# Substitutions in a nanobody designed against a bacterial translation elongation factor-like protein

The target was a bacterial translation elongation factor-like protein.

Target sequence: MKEQKPIGEVTHFYGHLGVAIVKFNKVVTVGTTLRFKGATTDFEETVGSMQYDHKSVEGAKKGQEVGLKVKQKAREGDLVFQV

Starting nanobody sequence: EVQLQASGGGLVQAGGSLRLSCAASGSFSGKYVMAWYRQSPGKERELVAKSVPSYAIYADSVKGRFTISNDAAKNTVDLQMNSLKPEDTAVYYCNAELVGYDDGDEIIEDVWGQGTQVTVSS

The two are predicted to dock like this:
């Protein structure tokens, strides 16, 4: 069984705000269910809001760093997968 | 040592616009969160907006009217205030939350700039 390829990586995490900054390597839209996975991280979250350049967007473009509101702790370097 | 300098306040008619700027000087090797707060006479200081890379948080009372942004050319965090109302009259304060860790727990230290007066006349 082949491993799923990551679609992004967490570049910053702000725990007191519940915000993860993710650099995506493909187009990702609000409503997509993501899996965050790293050494101490494994959770799924459906994208409820996404921001780029401090404004709400409906989706990330390839290569963009976007902000996501998340309910669980992630760490810098965690990989992001589409479920 | 981080120091903050806010500017851009003034007197404006209702419906008008102002742009506030917050310049940070000094150095901090960790993460920080830039924010704008405001305080009207007789009221508690309230959050207006917080900014991290790509993501902003706004108070409900200013959503759709105010925009926080980074200006890399000026090395500032700016607050664009549109459709101003008399109730936006306040002293506006820039804040930096310096994010550190103690035994794995986030520790937040606040740095405040001097206020800049915004007055919106009817």
């Amino acid at each position: 069984m082949k491993e799923q390829k990551p679609i992004g990586e967490v570049t910053h995490f702000y725990g007191h705000l519940g915000v993860a900054i993710v650099k995506f390597n493909k187009v990702v839209t609000v409503g997509t269910t993501l899996r965050f996975k790293g050494a101490t991280t494994d959770f799924e979250e459906t994208v409820g809001s996404m921001q780029y350049d401090h404004k709400s967007v409906e989706g990330a473009k390839k290569g963009q760093e976007v902000g996501l509101k998340v309910k669980q702790k992630a760490r810098e370097g965690d990989l992001v997968f589409q479920v | 040592e981080v120091q903050l300098q806010a500017s851009g306040g003034g007197l404006v008619q209702a419906g008008g616009s102002l742009r506030l700027s917050c310049a940070a000087s000094g150095s901090f090797s960790g993460k920080y969160v830039m924010a704008w707060y405001r305080q009207s006479p007789g009221k508690e200081r309230e959050l207006v907006a917080k900014s991290v890379p790509s993501y902003a948080i706004y108070a409900d009372s200013v959503k759709g009217r105010f925009t926080i942004s980074n200006d890399a050319a000026k090395n500032t965090v700016d607050l664009q205030m549109n459709s101003l109302k008399p109730e936006d009259t306040a002293v506006y304060y820039c804040n930096a939350e310096l994010v550190g860790y103690d035994d794995g727990d986030e520790i937040i230290e606040d740095v405040w700039g001097q206020g800049t007066q915004v007055t919106v006349s009817s």

All structures were computer models, and their binding effects were predicted rather than measured.

## 1. Y55I

Binder Tyr55 (numbered sequentially along the chain) lay in CDR2, against target Val19, Gln51, Gly67 and Leu68. Y55I yielded a binder predicted to grip far less firmly than the starting design. No reliable binding pose emerged, suggesting that a short, branched side chain could not replace the broad ring.

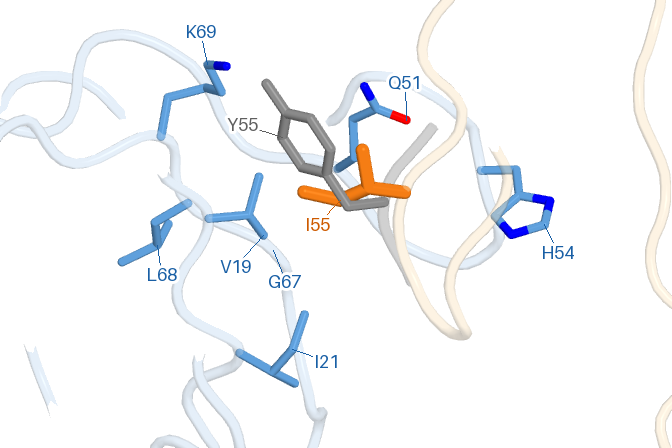
Y55I is shown with the old side chain gray, the new one orange and target residues, including Val19, Gln51 and Gly67, blue. Dashes in these pictures mark polar contacts in a single prediction; the text goes by what most predictions agree on, which may be fewer bonds.

## 2. Y55F

Y55F removed only the hydroxyl from the same tyrosine. The mutant showed little predicted gain or loss, and tyrosine was retained. Phenylalanine still covered target Val19, Gln51 and Gly67, and met Lys69 instead of Leu68, so the ring appeared to matter more than its hydroxyl.

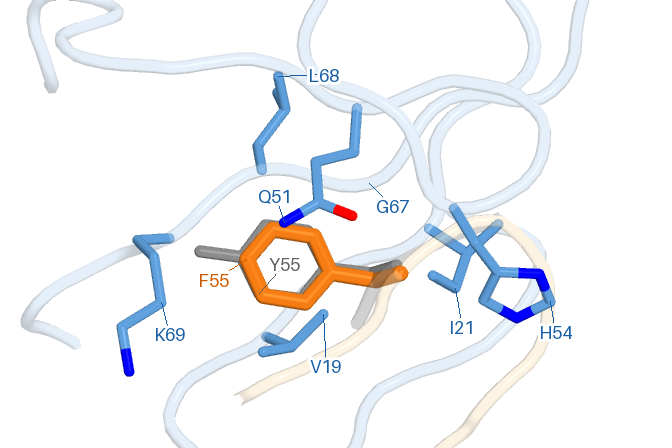
Y55F is shown beside target Val19, Gln51, Gly67 and Lys69.

## 3. Y32I/S54Q

Binder Tyr32, in CDR1, only grazed target Tyr14. In CDR2, Ser54 hydrogen-bonded to the backbones of target His54 and Glu65 and touched Val66. With Y32I/S54Q, the interface was predicted to bind better, and this mutant became the working design.

Ile32 made no lasting contact. Gln54 kept the backbone pairing with target His54, lay against Tyr52, Glu65 and Val66, and hydrogen-bonded to the Asp53 backbone. Its longer reach may have helped, although this mutant did not separate the two substitutions.

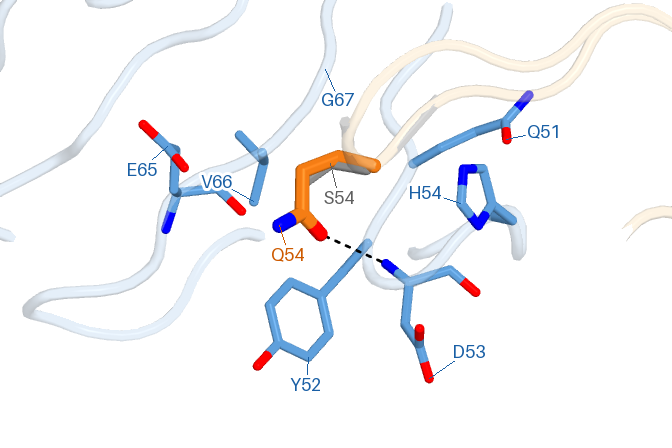
S54Q is shown beside target Tyr52, Asp53, His54 and Glu65.

## 4. S51N

Binder Ser51, in CDR2, hydrogen-bonded to target His54. S51N gave a weaker predicted grip than the working design and was discarded. Asparagine kept the bond and added packing on the histidine. Other contacts shifted both ways, and the loss of the salt bridge between binder Lys31 and target Glu76 may have contributed to the decline.

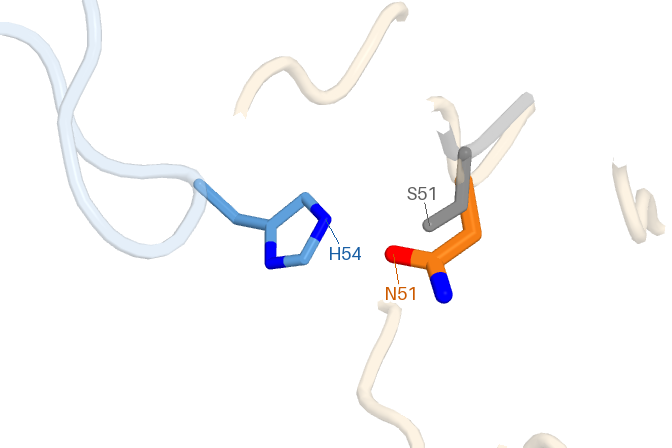
S51N is shown beside target His16's distant counterpart, His54.

## 5. I108V

Binder Ile108, in CDR3, rested against target His16. I108V brought no clear change in computed binding and was not adopted. Valine touched the same histidine, suggesting that isoleucine's extra carbon added little.

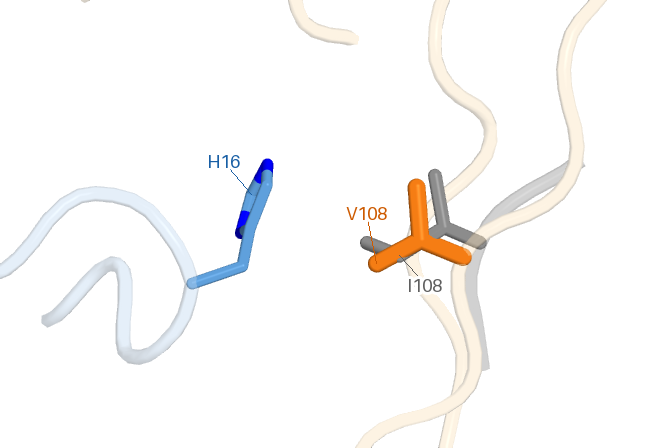
I108V is shown beside target His16.

## 6. Y55K/A56L

In the working design, Tyr55 covered target Val19, Gln51 and Gly67 and hydrogen-bonded to Ser49. Binder Ala56 touched target His54 and bonded through its backbone to Gln51. With Y55K/A56L, the interface was predicted to bind far worse, and the pair was rejected. The binder could not be placed reliably. Loss of the ring was a plausible cause, given Y55I, but the bulkier leucine could also have contributed.

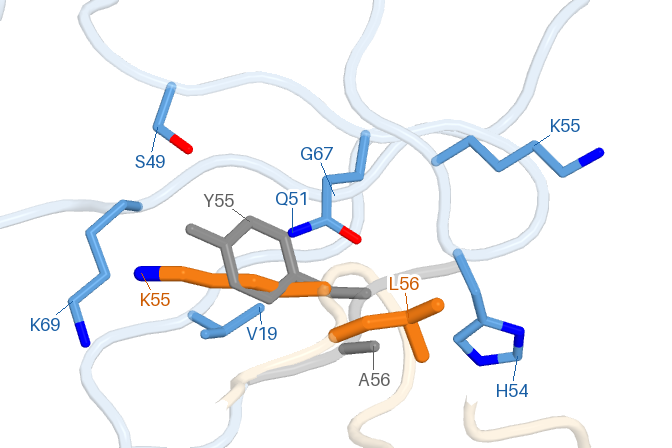
Y55K/A56L is overlaid on the earlier design's pose, beside target Val19, Ser49, Gln51 and His54.

## 7. G104P

Binder Gly104, in CDR3, made only glancing contact with target Lys73. G104P produced a binder expected to hold less firmly, so glycine stayed. Proline met target Phe13 and Lys73, but binder Glu106 lost its hydrogen bond and packing with target Gly15. The rigid ring may have reshaped the loop at that residue's expense.

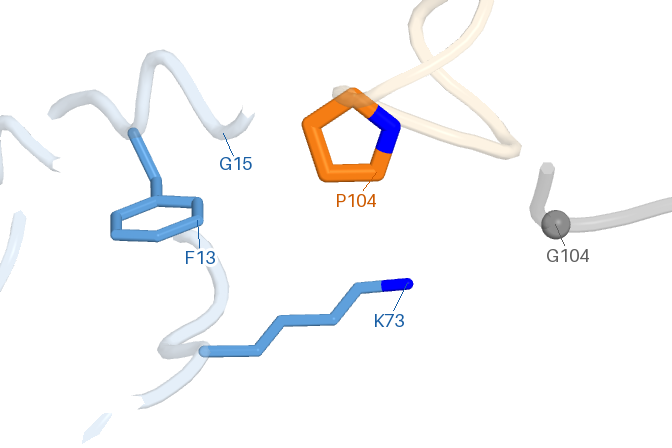
G104P is shown near target Phe13, Gly15 and Lys73, with the old binder overlaid on the new pose.

## 8. S51Y

S51Y replaced the binder serine that hydrogen-bonded to target His54. The mutant was predicted to bind better and became the working design. Tyrosine lay against that histidine, and binder Gln54 gained another backbone hydrogen bond to it. Since asparagine had made similar gains, the advantage may have come from supplying an aromatic surface without disrupting contacts elsewhere.

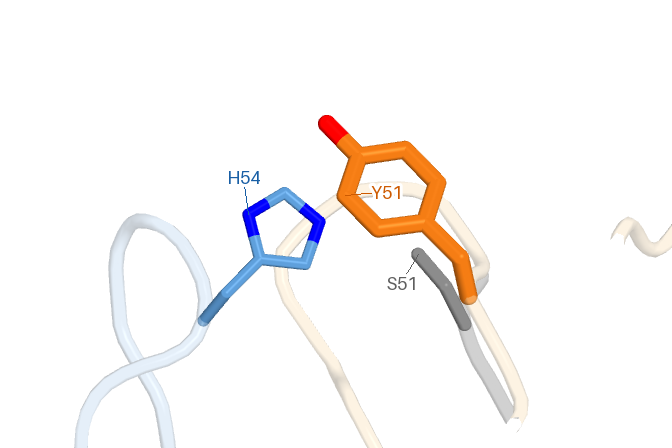
S51Y is shown beside target His54.

## 9. V52A/Y55W

Binder Val52, in CDR2, touched target Tyr14 and bonded through its backbone to His54, while binder Tyr55 covered target Val19, Gln51 and Gly67. With V52A/Y55W, the modelled interface bound far worse, and neither substitution was kept.

Tryptophan spread onto target Ser49, Met50, Leu68 and Lys69, but alanine no longer reached Tyr14, and binder Lys31 lost its salt bridge. Either lost packing or an oversized ring could have been responsible.

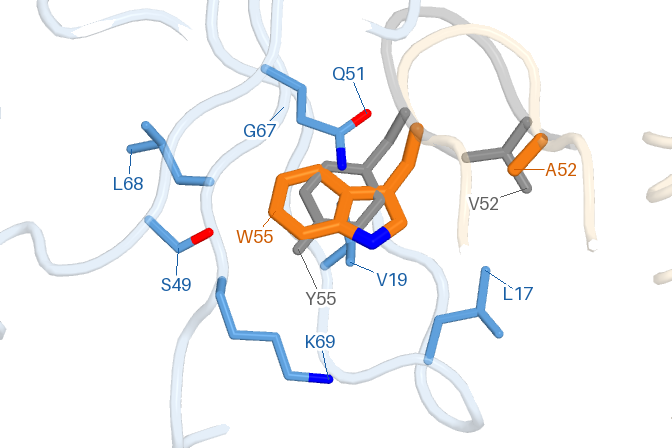
V52A/Y55W is shown beside target Leu17, Val19, Gln51 and Gly67.

## 10. K31S/Q54S

Binder Lys31, in CDR1, lay against target His12 and Tyr14 and paired with Glu76. Binder Gln54 contacted target Tyr52, Asp53, His54, Glu65 and Val66. K31S/Q54S gave a much weaker predicted grip and was discarded.

Ser31 only hydrogen-bonded to target His12, and Ser54 no longer reached target Tyr52 or Asp53. Either shortened side chain, or both, could have accounted for the decline.

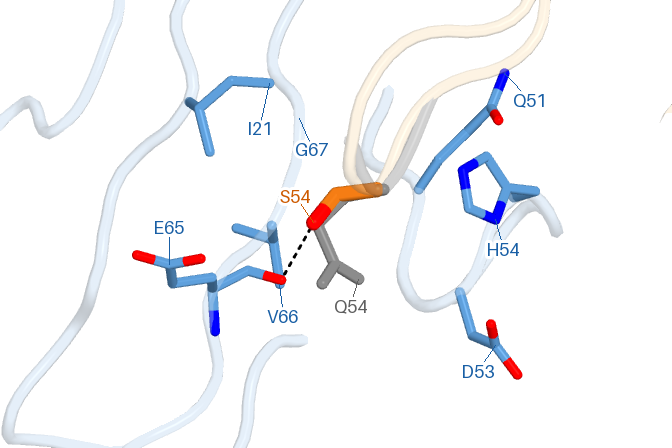
Q54S is shown beside target Asp53, His54, Glu65 and Val66.

## 11. Q54L

Q54L changed only binder Gln54, whose side chain hydrogen-bonded to the target Asp53 backbone. The mutant was predicted to bind far worse and was dropped. Leucine preserved the packing and the backbone bonds to target His54, and even added contact with Ile21, but could not bond to Asp53. Hydrophobic contact apparently did not compensate for that polar link.

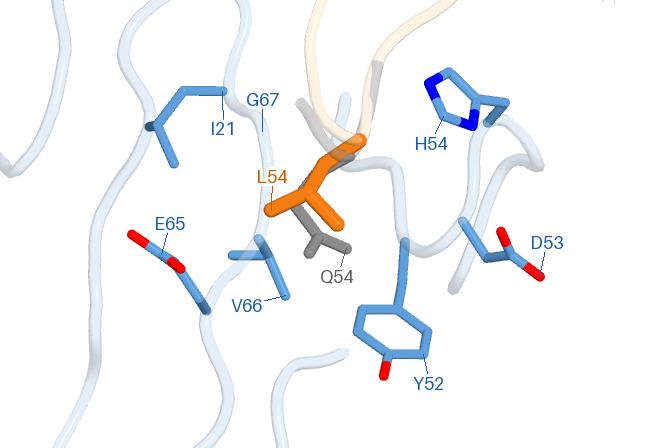
Q54L is shown beside target Ile21, Tyr52, Asp53 and Val66.

## 12. Q54T

Q54T exchanged the same glutamine for a shorter polar residue. The computed interface bound worse, and glutamine remained. Threonine hydrogen-bonded to the target Gly67 backbone but lost Tyr52, Asp53 and Glu65. Together with Q54L, this suggested that the position needed both length and a polar tip.

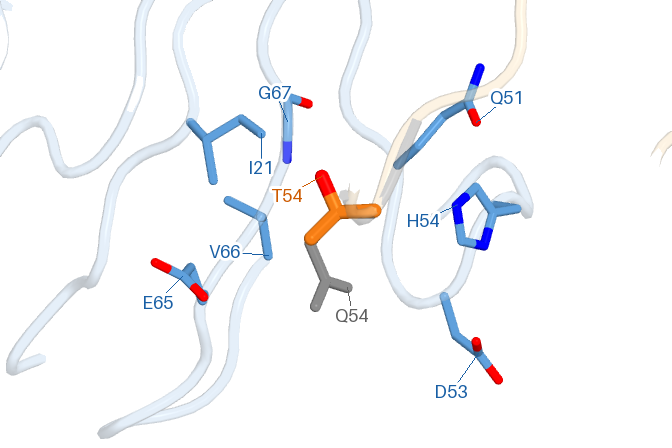
Q54T is shown beside target His54, Val66 and Gly67.

## 13. E106Q

Binder Glu106, in CDR3, touched target Gly15 and hydrogen-bonded to the backbone of Gly15 and His16. E106Q yielded a binder predicted to hold far less firmly, and it was rejected. Glutamine bonded instead to the backbone of target Phe13 and Gly15. Backbone NH groups at the start of a helix often favor a carboxylate, which may explain why the neutral amide fared poorly here.

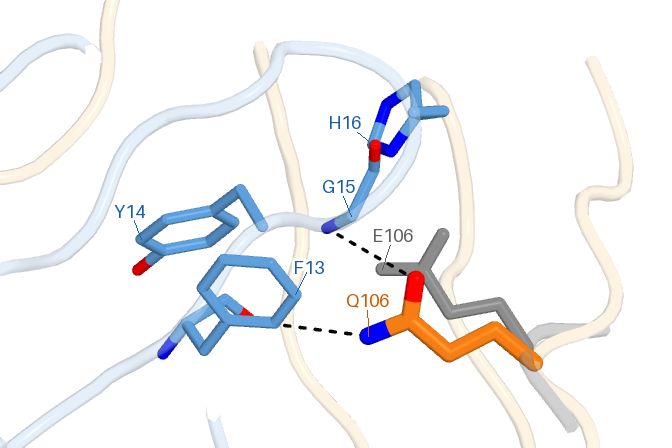
E106Q is shown beside target Phe13, Gly15 and His16.

## 14. E106K

E106K reversed the binder's charge beside target Gly15 and His16. The mutant showed a large predicted loss and was dropped. No dependable pose was found, consistent with a site that preferred a negatively charged hydrogen-bond acceptor.

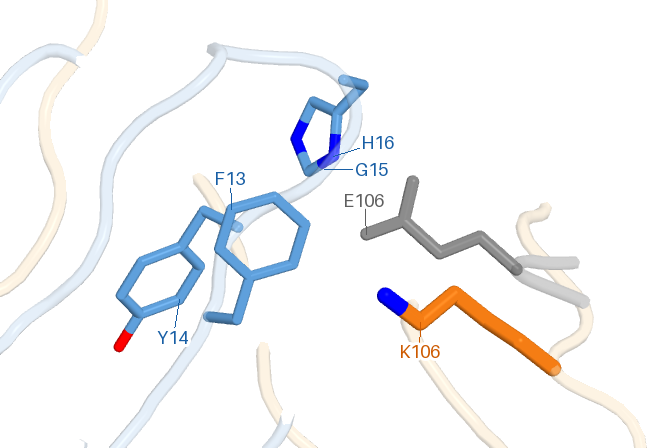
E106K is shown beside target Tyr14, Gly15 and His16.

## 15. V52I

Binder Val52 rested its side chain on target Tyr14. With V52I, the interface was predicted to bind better, and the mutant became the working design. Isoleucine kept that contact and the backbone bond to target His54 while also reaching Leu17 and Val19. The added carbon probably filled this hydrophobic patch more completely.

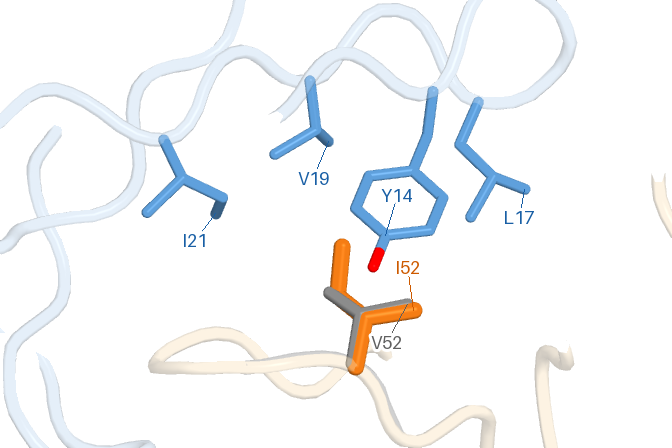
V52I is shown beside target Tyr14, Leu17 and Val19.

## 16. I52F

I52F further enlarged the binder side chain facing target Tyr14, Leu17 and Val19. The predicted grip weakened, so isoleucine stayed. Phenylalanine touched the same residues, but binder Lys31 lost its salt bridge, and binder Ala56 and Ile57 lost packing on target His54 and Leu17, respectively. The ring may have been too large to fit without displacing its neighbors.

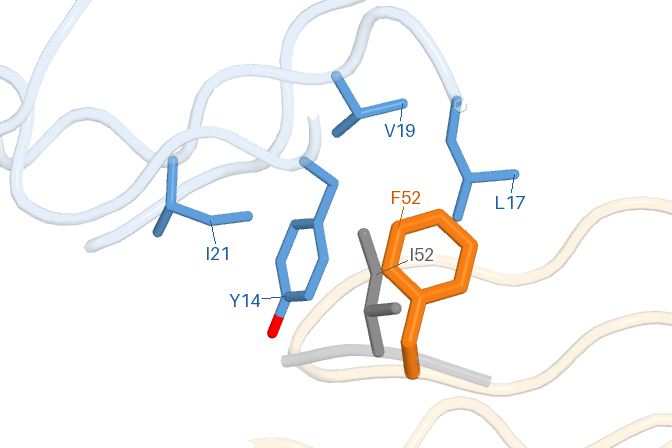
I52F is shown beside target Tyr14, Leu17, Val19 and Ile21.

## 17. Y101I

Binder Tyr101, in CDR3, only brushed target Phe13. Y101I brought essentially no predicted gain or loss and was not carried forward. Isoleucine made no persistent target contact, suggesting that the position was peripheral.

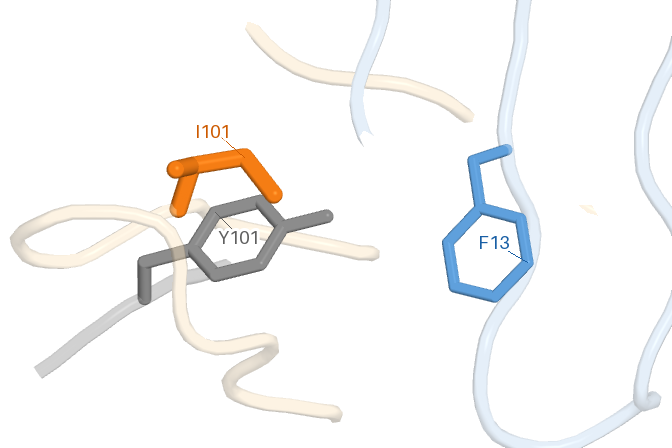
Y101I is shown beside target Phe13.

## 18. I108W

I108W put a large ring where binder Ile108 met target His16. The modelled interface bound worse, and isoleucine was retained. Tryptophan still touched the histidine, and binder Glu106 gained packing on it, so the contacts did not explain the decline.

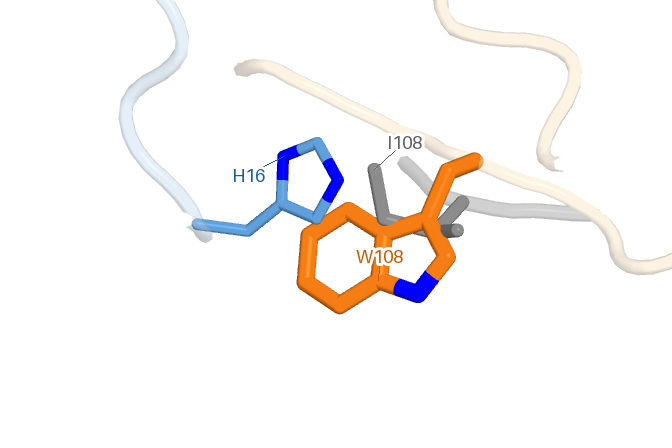
I108W is shown beside target His16.

## What the target wants from a binder

The best design, mutant 15, carried Y32I/S51Y/V52I/S54Q. Its interface was modelled with confidence, and it was predicted to bind far better than the start.

Final sequence: EVQLQASGGGLVQAGGSLRLSCAASGSFSGKIVMAWYRQSPGKERELVAKYIPQYAIYADSVKGRFTISNDAAKNTVDLQMNSLKPEDTAVYYCNAELVGYDDGDEIIEDVWGQGTQVTVSS

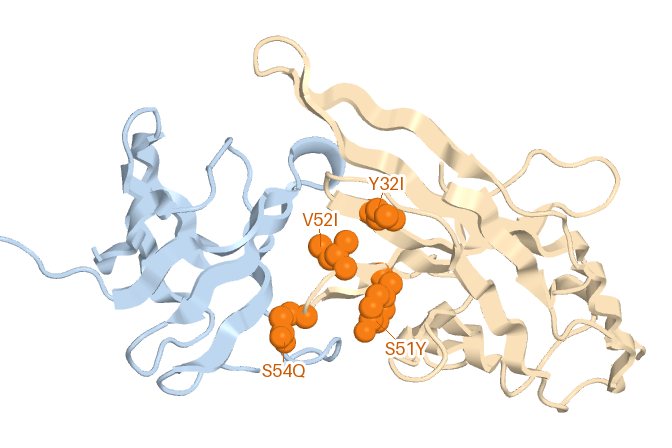
The final complex is shown with the target pale blue, the binder pale orange and the substituted side chains as orange spheres.

CDR2 carried much of the interface. There the predictions favored tyrosine at binder position 51 against target His54, and isoleucine at 52 against target Tyr14, Leu17 and Val19. They also favored a long, polar glutamine at 54 to reach the target Asp53 backbone, and tyrosine or phenylalanine at 55 over target Val19, Gln51 and Gly67.

In CDR3, they favored glutamate at 106 for the target Gly15 and His16 backbone, glycine over proline at 104, and isoleucine or valine at 108. Binder Lys31 appeared worth preserving for its salt bridge to target Glu76, although it was never changed alone.

The predictions argued against removing the ring at binder position 55, shortening 54 or making it nonpolar, neutralizing or reversing the charge at 106, and placing asparagine at 51 or bulky aromatics at 52 or 108. Added contacts tended not to help when established polar links were lost.